Researcher: What is the target, and where does the binder sit?

Modeller: It is a thioredoxin-like fold domain-containing protein from an unclassified Chloroflexota bacterium, possibly just one domain of it. The binder, a nanobody, sits on a patch of loops and neighbouring helices. All structures and binding effects here are computed, not measured.

Researcher: The target sequence is: MGGLTVGAVRATGGPFRVELFTHPVCQGCREATAALTRLARAGEIELVQWSLAVRSGRARAEETGVTSVPSVVVGAAMRELATRESLEAFLAELRSGALGA

The starting nanobody, numbered sequentially rather than by an antibody scheme, is: QVQLQESGGGLVQAGGSLRLSCAASGRISGIVTMGWYRQAPGKERELVATILSDGSIEYADSVRGRFTIARDNAKNTVYLQMNSLNPEDTAVYYCNALLRQVGQRSLKTYWGQGTQVTVSS

Backbone model:
């Protein structure tokens, strides 16, 4: 089975839990969503999606310090995925298990 | 490059009214939401009112019926009309916007500097 290998959590707690923040009118959110959804369907991550279009998503963004979409939170780490380059850098961090705060 | 400029805060007697304004300026290609939050001393910042991307409006329960939010799209400006003010409305009021800058595919949140509203009894 071809897929990205994501480190750190597999032995005890399962795959990384990735919280993705988006908004329906955000053009760049589609690419990030597609990439992370593919990983989730392959069992490589657990994906939770938050929309800034609704109050609960806005509340979670405030709790985590998210100020732009698309963005991701993994534990204490937060990454803005404003560009294809930043999205690919995050995917590389997931594959290597090199996520830091 | 993007700025939110607030005005209209001040001191007012209980039962009085104030109107806050916030103008967004800079290289903006689209405004998705604009609204107002407030933070009283010792409390977390809370939503007051916001105009959402579909044009619908959310109000905090504590201000519903007393405050009215409106937007002037031609000026990229949002207003908060605050009526029947009481001392519990005393707070710093912050303008907030979710918007897209020219040339960007992402949306980013911007905040104003805050304007003090003080309601005396």

How do they meet?

Modeller: Mostly through the binder's CDR3, where Arg105, Leu107 and Thr109 make backbone hydrogen bonds with target Gly28, Val69 and Thr67. In CDR1, Val32 touches target His23 and Val25, and in CDR2, Glu58 forms salt bridges with target Arg55 and Arg58. Each step makes replacements in the parent sequence, the best binder so far.

Researcher: Would Thr33→Ile, Gln101→Glu and Leu107→Ile be worth keeping?

Modeller: No, predicted binding declines sharply. Ile33 reaches target Arg58, while position 101 has no steady contact either way. Ile107 retains target Cys26 and Val69 but trades His23 for Val25, and binder Leu98 also leaves His23. No single replacement can be blamed.

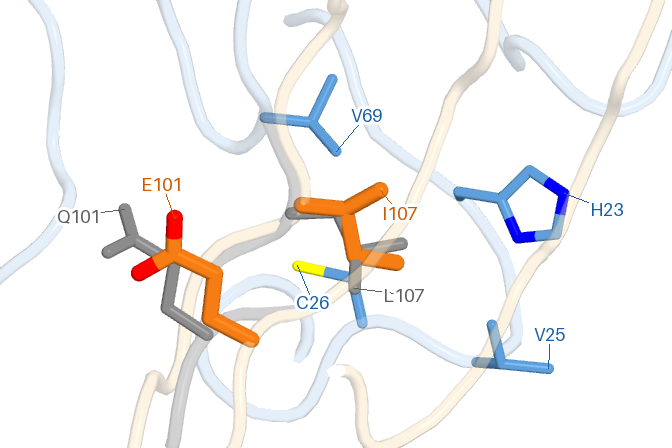
Leu107→Ile and Gln101→Glu, with old side chains gray, new ones orange, and target His23, Val25, Cys26 and Val69 blue. These views use one predicted model apiece and draw its polar contacts as dashes; the text counts only contacts that most of the models share.

Researcher: Would swapping in Val32→Pro and Leu98→Trp improve our hit?

Modeller: No, it is a predicted setback. The larger Trp98 in CDR3 keeps target Leu52 and exchanges His23 for Thr67 and Ser68. Pro32 loses valine's contacts with target His23 and Val25, and binder Leu107 leaves Cys26, so that edge may loosen.

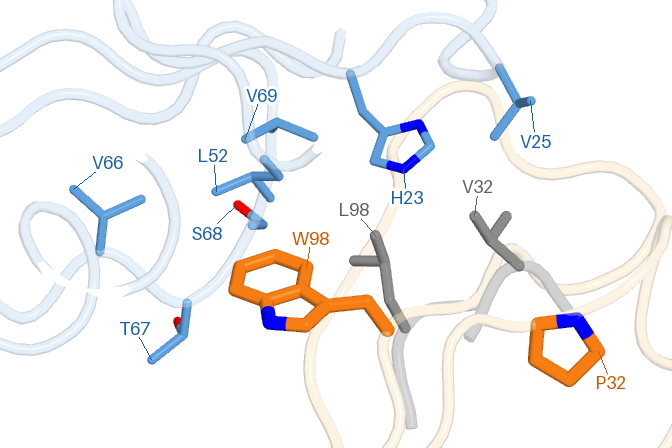
Leu98→Trp and Val32→Pro with target His23, Val25, Leu52, Thr67 and Ser68.

Researcher: How do Leu98→Trp, Arg100→Leu and Leu107→Ile change affinity?

Modeller: They probably raise it. Trp98 spreads across target Leu52, Val66, Thr67 and Ser68, while Ile107 preserves leucine's contacts. Position 100 has no steady partner before or after. Binder Tyr37 gains a hydrogen bond to target Glu62, and binder Leu52 meets target Arg58. The broad indole ring may help, but credit is shared, and all three enter the parent sequence.

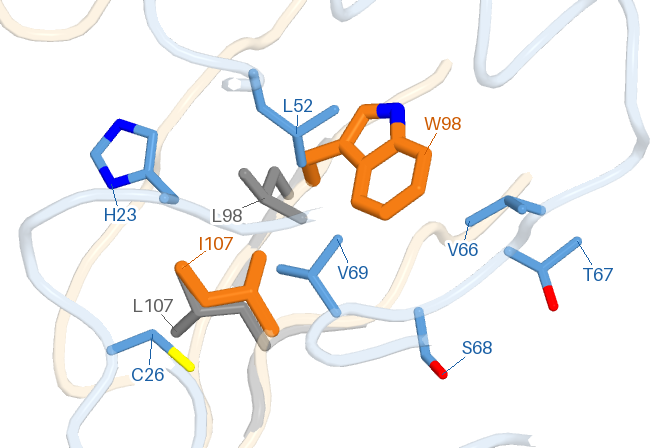
Leu107→Ile and Leu98→Trp with target His23, Cys26, Leu52 and Val66 through Val69.

Researcher: With Leu52→Phe, Ile107→Arg and Lys108→Asn, does the binder hold on differently?

Modeller: Yes, it is predicted to lose much of its hold, and no reliable arrangement emerges. The original residues touch target Arg58, the His23, Cys26 and Val69 cluster, and Ser68, respectively. A charge in that largely nonpolar cluster is one suspect.

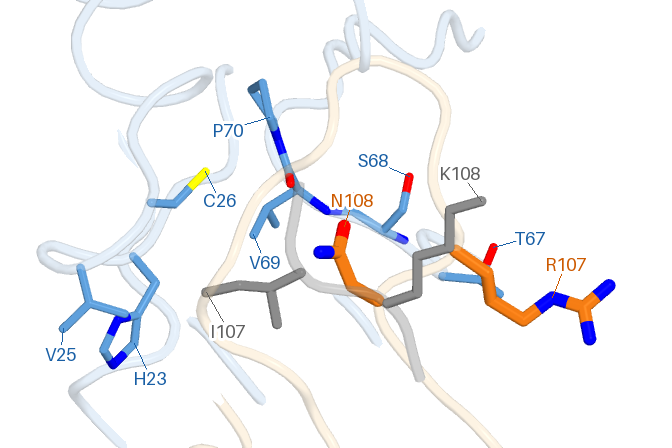
Ile107→Arg and Lys108→Asn laid onto the earlier pose, with target His23, Cys26, Ser68 and Val69.

Researcher: Are Glu58→Ile and Arg105→Lys worth adopting?

Modeller: No, computed binding falls steeply. Ile58 only grazes target Arg55 and Arg58 and cannot form salt bridges. In the parent sequence, Arg105 pairs with target Glu31 and hydrogen-bonds to Ala82's backbone, despite the like charge of nearby Arg84. Lysine keeps only the backbone bond to Gly28. Losing charge pairs at both ends of the site plausibly explains the drop.

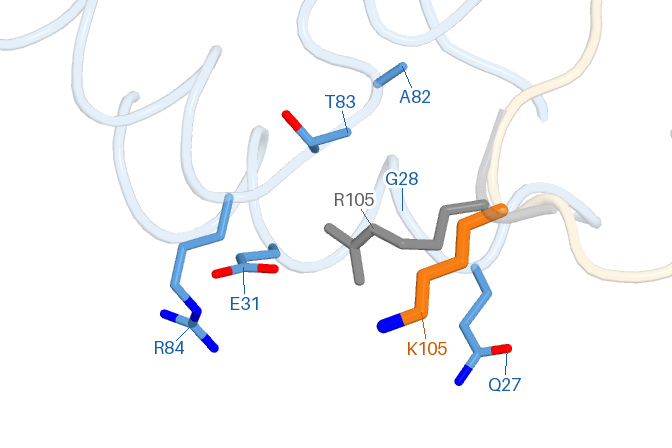
Arg105→Lys with target Gly28, Glu31, Ala82 and Arg84.

Researcher: Would Leu52→Lys alone improve our hit?

Modeller: No, the prediction is a major setback. Leucine rests against target Arg58, whereas lysine brings a positive charge beside it. Despite a new hydrogen bond to target Ala53's backbone, repulsion probably dominates, and binder Glu58 loses its salt bridge with target Arg55.

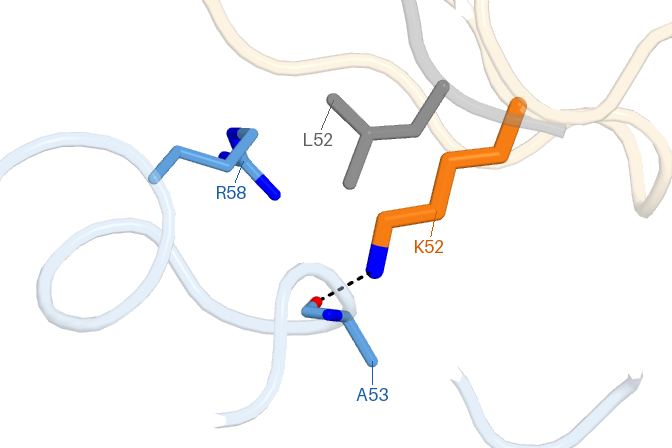
Leu52→Lys with target Ala53 and Arg58.

Researcher: What do Thr33→Trp, Leu52→Pro and Glu58→Gly do to affinity?

Modeller: They probably lower it. Trp33 leans on target Arg58, which threonine only brushes, but Pro52 and Gly58 lose their contacts. The new ring apparently cannot make up for the missing leucine contact and salt bridges.

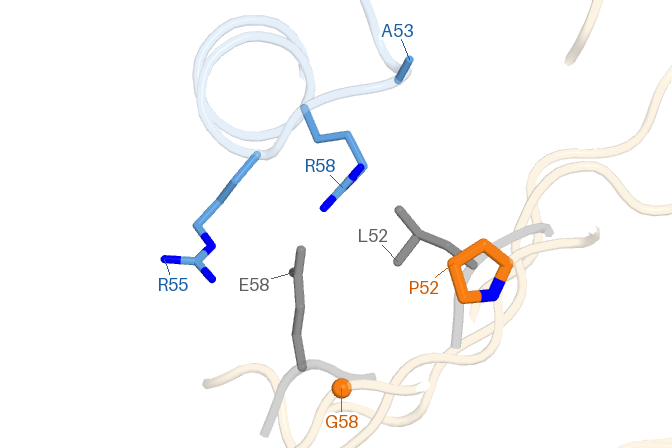
Glu58→Gly and Leu52→Pro with target Ala53, Arg55 and Arg58.

Researcher: Do Val32→Tyr and Trp98→Ser alter the hold?

Modeller: Yes, the modelled hold is far weaker, with no dependable placement. Serine is likely too small to cover target Leu52 and Val66 through Ser68 as tryptophan does, and tyrosine may crowd target His23 where valine fits.

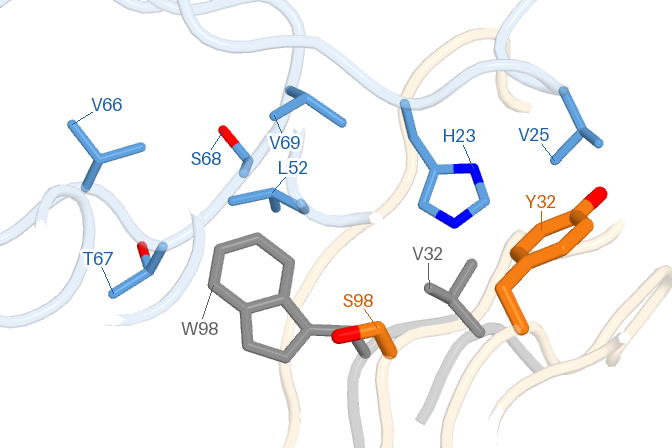
Trp98→Ser and Val32→Tyr with target His23, Leu52 and Val66 through Ser68.

Researcher: Would Leu52→Val, Glu58→Gln and Ile107→Asn be worth keeping?

Modeller: No, expected binding declines greatly, and the binder's position becomes uncertain. Valine shortens a side chain touching target Arg58, glutamine removes the charge facing Arg55 and Arg58, and asparagine puts a polar group where isoleucine meets Cys26 and Val69. Any could contribute.

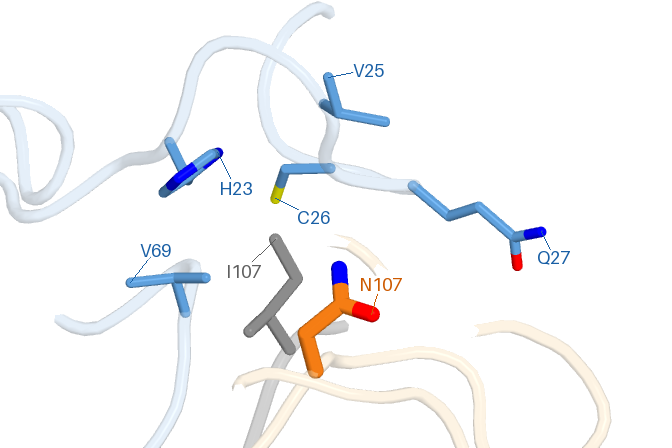
Ile107→Asn with target His23, Val25, Cys26 and Val69.

Researcher: Would Val32→Pro with Glu58→Asp be an improvement?

Modeller: No, it is a large predicted setback. Asp58 still pairs with both target arginines, but Pro32 leaves target His23, binder Tyr37 leaves target Glu62, and binder Leu52 shifts from target Arg58 to Ala53. The shorter acid may pull the binder out of position, though proline could also be responsible.

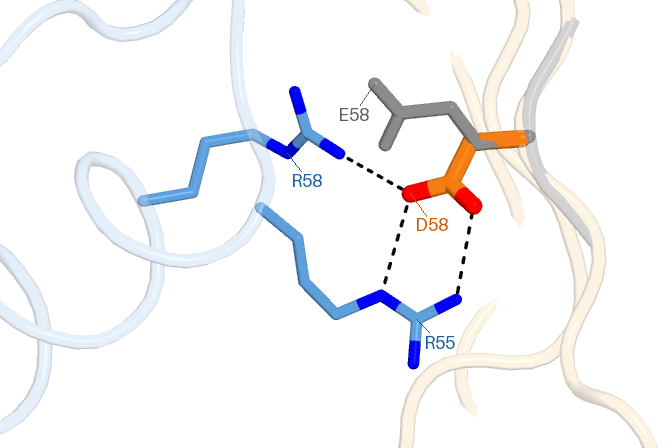
Glu58→Asp with target Arg55 and Arg58, the old binder laid onto the new pose.

Researcher: How do Leu52→Phe, Leu100→Phe and Thr109→Leu affect affinity?

Modeller: They probably reduce it. Phe52 still touches target Arg58, Phe100 gains Val25, and Leu109 preserves the contacts with Thr67. However, binder Trp98 loses target Val66 and Arg105 loses its bond to target Ala82, so the added bulk may disturb the fit elsewhere.

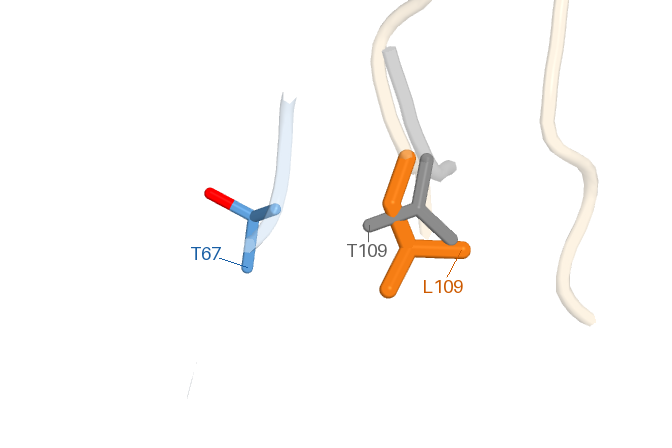
Thr109→Leu with target Thr67.

Researcher: Does Thr109→Asp alone change the hold?

Modeller: Yes, the computed hold weakens. Both residues lie against target Thr67 and keep the backbone hydrogen bond, so contacts do not explain it. Partly burying a charge without a partner could be the cost.

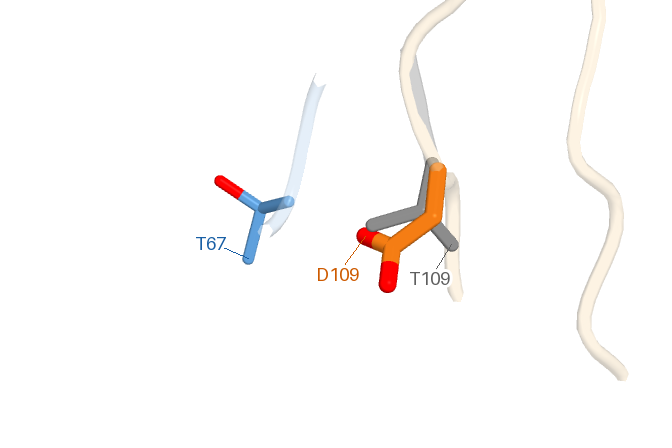
Thr109→Asp with target Thr67.

Researcher: Is Thr109→Leu worth adopting on its own?

Modeller: Yes, predicted binding improves, and it joins the parent sequence. The contacts with target Thr67 are unchanged, but a nonpolar side chain may cover its methyl group more favorably. This also suggests that the earlier loss with Leu109 involved the accompanying phenylalanines.

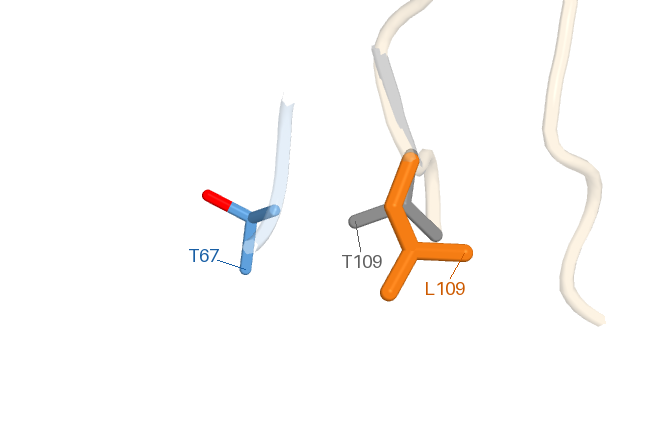
Thr109→Leu with target Thr67.

Researcher: Would Val32→Pro with Thr33→Ile improve our hit?

Modeller: Yes, it is a predicted improvement, and both carry forward. Pro32 keeps the contact with target His23 this time. Ile33 fits against target Leu52 and Arg58, taking over the arginine contact from binder Leu52, perhaps because it offers more nonpolar surface than threonine. Each replacement has appeared in poorer variants, so context seems to matter.

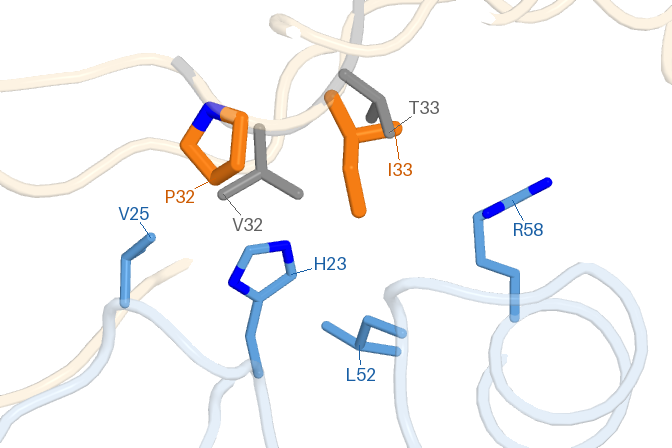
Val32→Pro and Thr33→Ile with target His23, Val25, Leu52 and Arg58.

Researcher: How do Ile57→Thr, Gln104→Ser and Ile107→Ser change affinity?

Modeller: They probably lower it. Positions 57 and 104 have no steady contacts either way. Ser107 hydrogen-bonds to target His23 and keeps the backbone bond to Val69, but loses side-chain packing with Cys26 and Val69. The polar bond seems a poor trade.

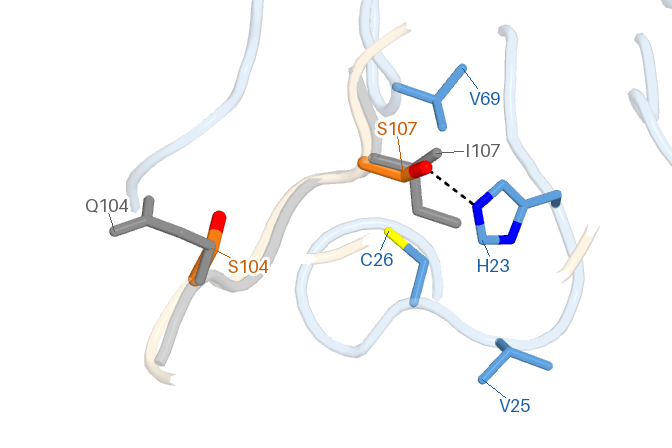
Ile107→Ser and Gln104→Ser with target His23, Val25, Cys26 and Val69.

Researcher: With Ile107→Tyr and Leu109→Tyr, is the hold any different?

Modeller: Yes, it is predicted to be much weaker. Both backbone bonds survive, and Tyr109 still touches target Thr67. But Tyr107 loses target His23, and binder Lys108 lifts off target Ser68, suggesting that this stretch accommodates the rings poorly.

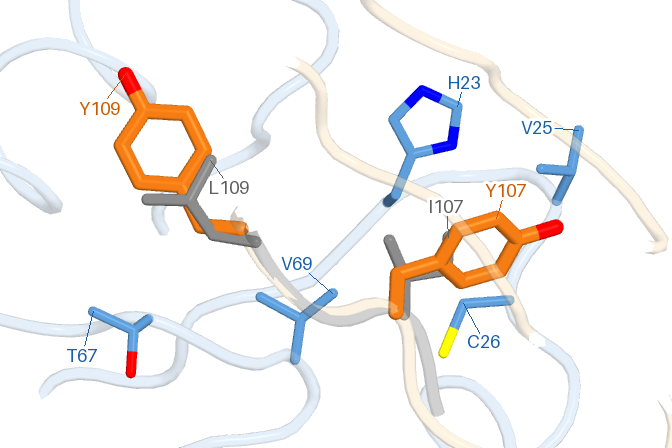
Ile107→Tyr and Leu109→Tyr with target His23, Cys26, Thr67 and Val69.

Researcher: Would Ile107→Arg alone be worth keeping?

Modeller: No, modelled binding drops sharply. Arginine adds hydrogen bonds to target His23 and Val25's backbone but gives up Cys26. Binder Pro32 and Lys108 also lose target His23 and Ser68, respectively. A long, charged side chain apparently displaces its neighbours, outweighing the extra bonds.

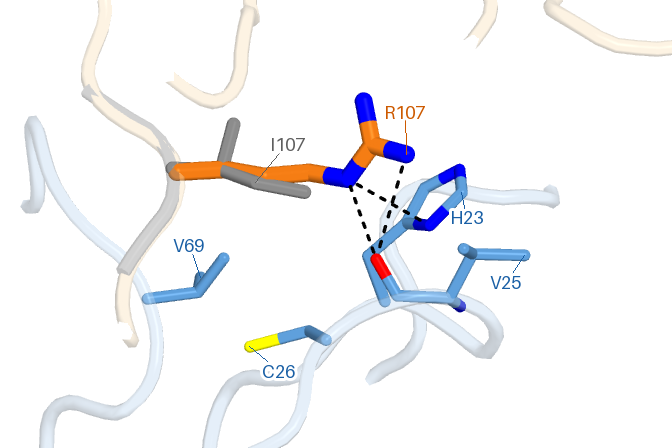
Ile107→Arg with target His23, Val25, Cys26 and Val69.

Researcher: Would Ile33→Thr, Glu58→Gly and Arg105→Glu improve our hit?

Modeller: No, the predicted setback is severe, leaving no trustworthy complex. Threonine shrinks the side chain that meets target Leu52, glycine removes the partner of target Arg55 and Arg58, and Glu105 would probably repel target Glu31, which arginine attracts.

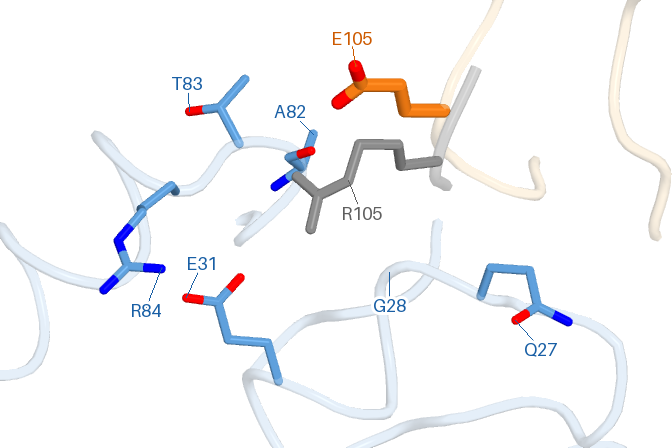
Arg105→Glu with target Gly28, Glu31, Ala82 and Arg84.

Researcher: What do Thr50→Gly and Ile107→Phe do to affinity?

Modeller: They probably lower it greatly. Gly50 in CDR2 loses threonine's faint contact with target Arg58. Phe107 keeps isoleucine's partners and adds target Val25, yet binder Lys108 again leaves target Ser68. That loss recurs with tyrosine and arginine at 107, suggesting crowding, although glycine's flexibility may contribute.

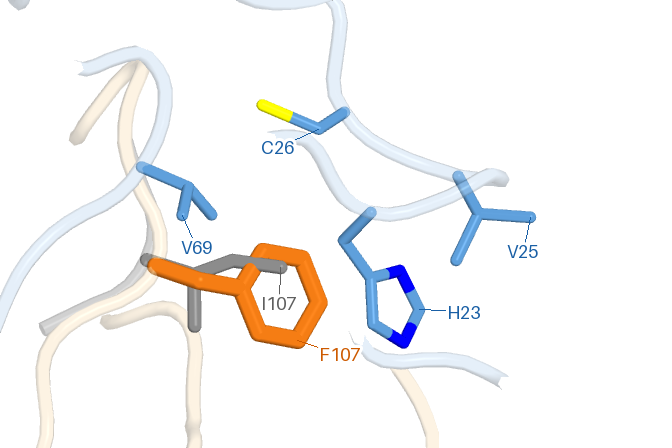
Ile107→Phe with target His23, Val25, Cys26 and Val69.

Researcher: Which design is best overall?

Modeller: The one carrying Val32→Pro, Thr33→Ile, Leu98→Trp, Arg100→Leu, Leu107→Ile and Thr109→Leu. It is predicted to bind far better than the start, with a confidently modelled interface.

Its sequence is: QVQLQESGGGLVQAGGSLRLSCAASGRISGIPIMGWYRQAPGKERELVATILSDGSIEYADSVRGRFTIARDNAKNTVYLQMNSLNPEDTAVYYCNAWLLQVGQRSIKLYWGQGTQVTVSS

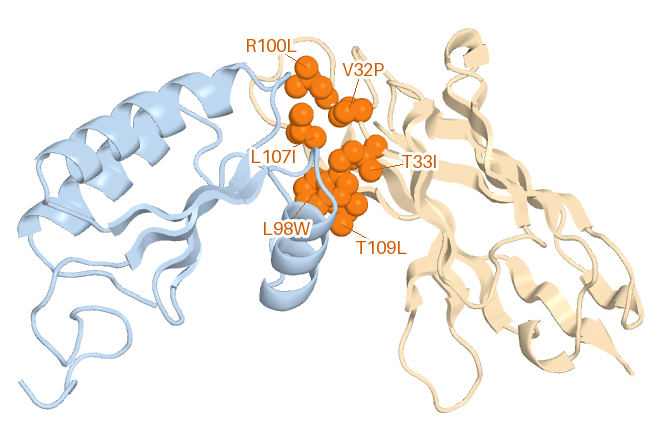
The final complex, with the target pale blue, the binder pale orange, and side chains that differ from the start as orange spheres.

Researcher: What does this target want from a binder?

Modeller: The predictions favor a CDR3 that keeps its backbone bonds to target Gly28, Thr67 and Val69. They favor a compact aliphatic residue at binder position 107 against target His23, Cys26 and Val69, a broad tryptophan at 98 over target Leu52 and Val66 through Ser68, and leucine at 109 beside target Thr67. In CDR1, Pro32 with Ile33 covers target His23, Leu52 and Arg58.

The preferred designs also keep binder Glu58 facing target Arg55 and Arg58, and binder Arg105 facing target Glu31, though neither position is tested alone. The predictions argue against lysine at binder position 52, aspartate at 109 and arginine at 107, and, less directly, against aromatic or small polar residues at 107. Extra contacts appear to count for little when they unsettle the surrounding fit.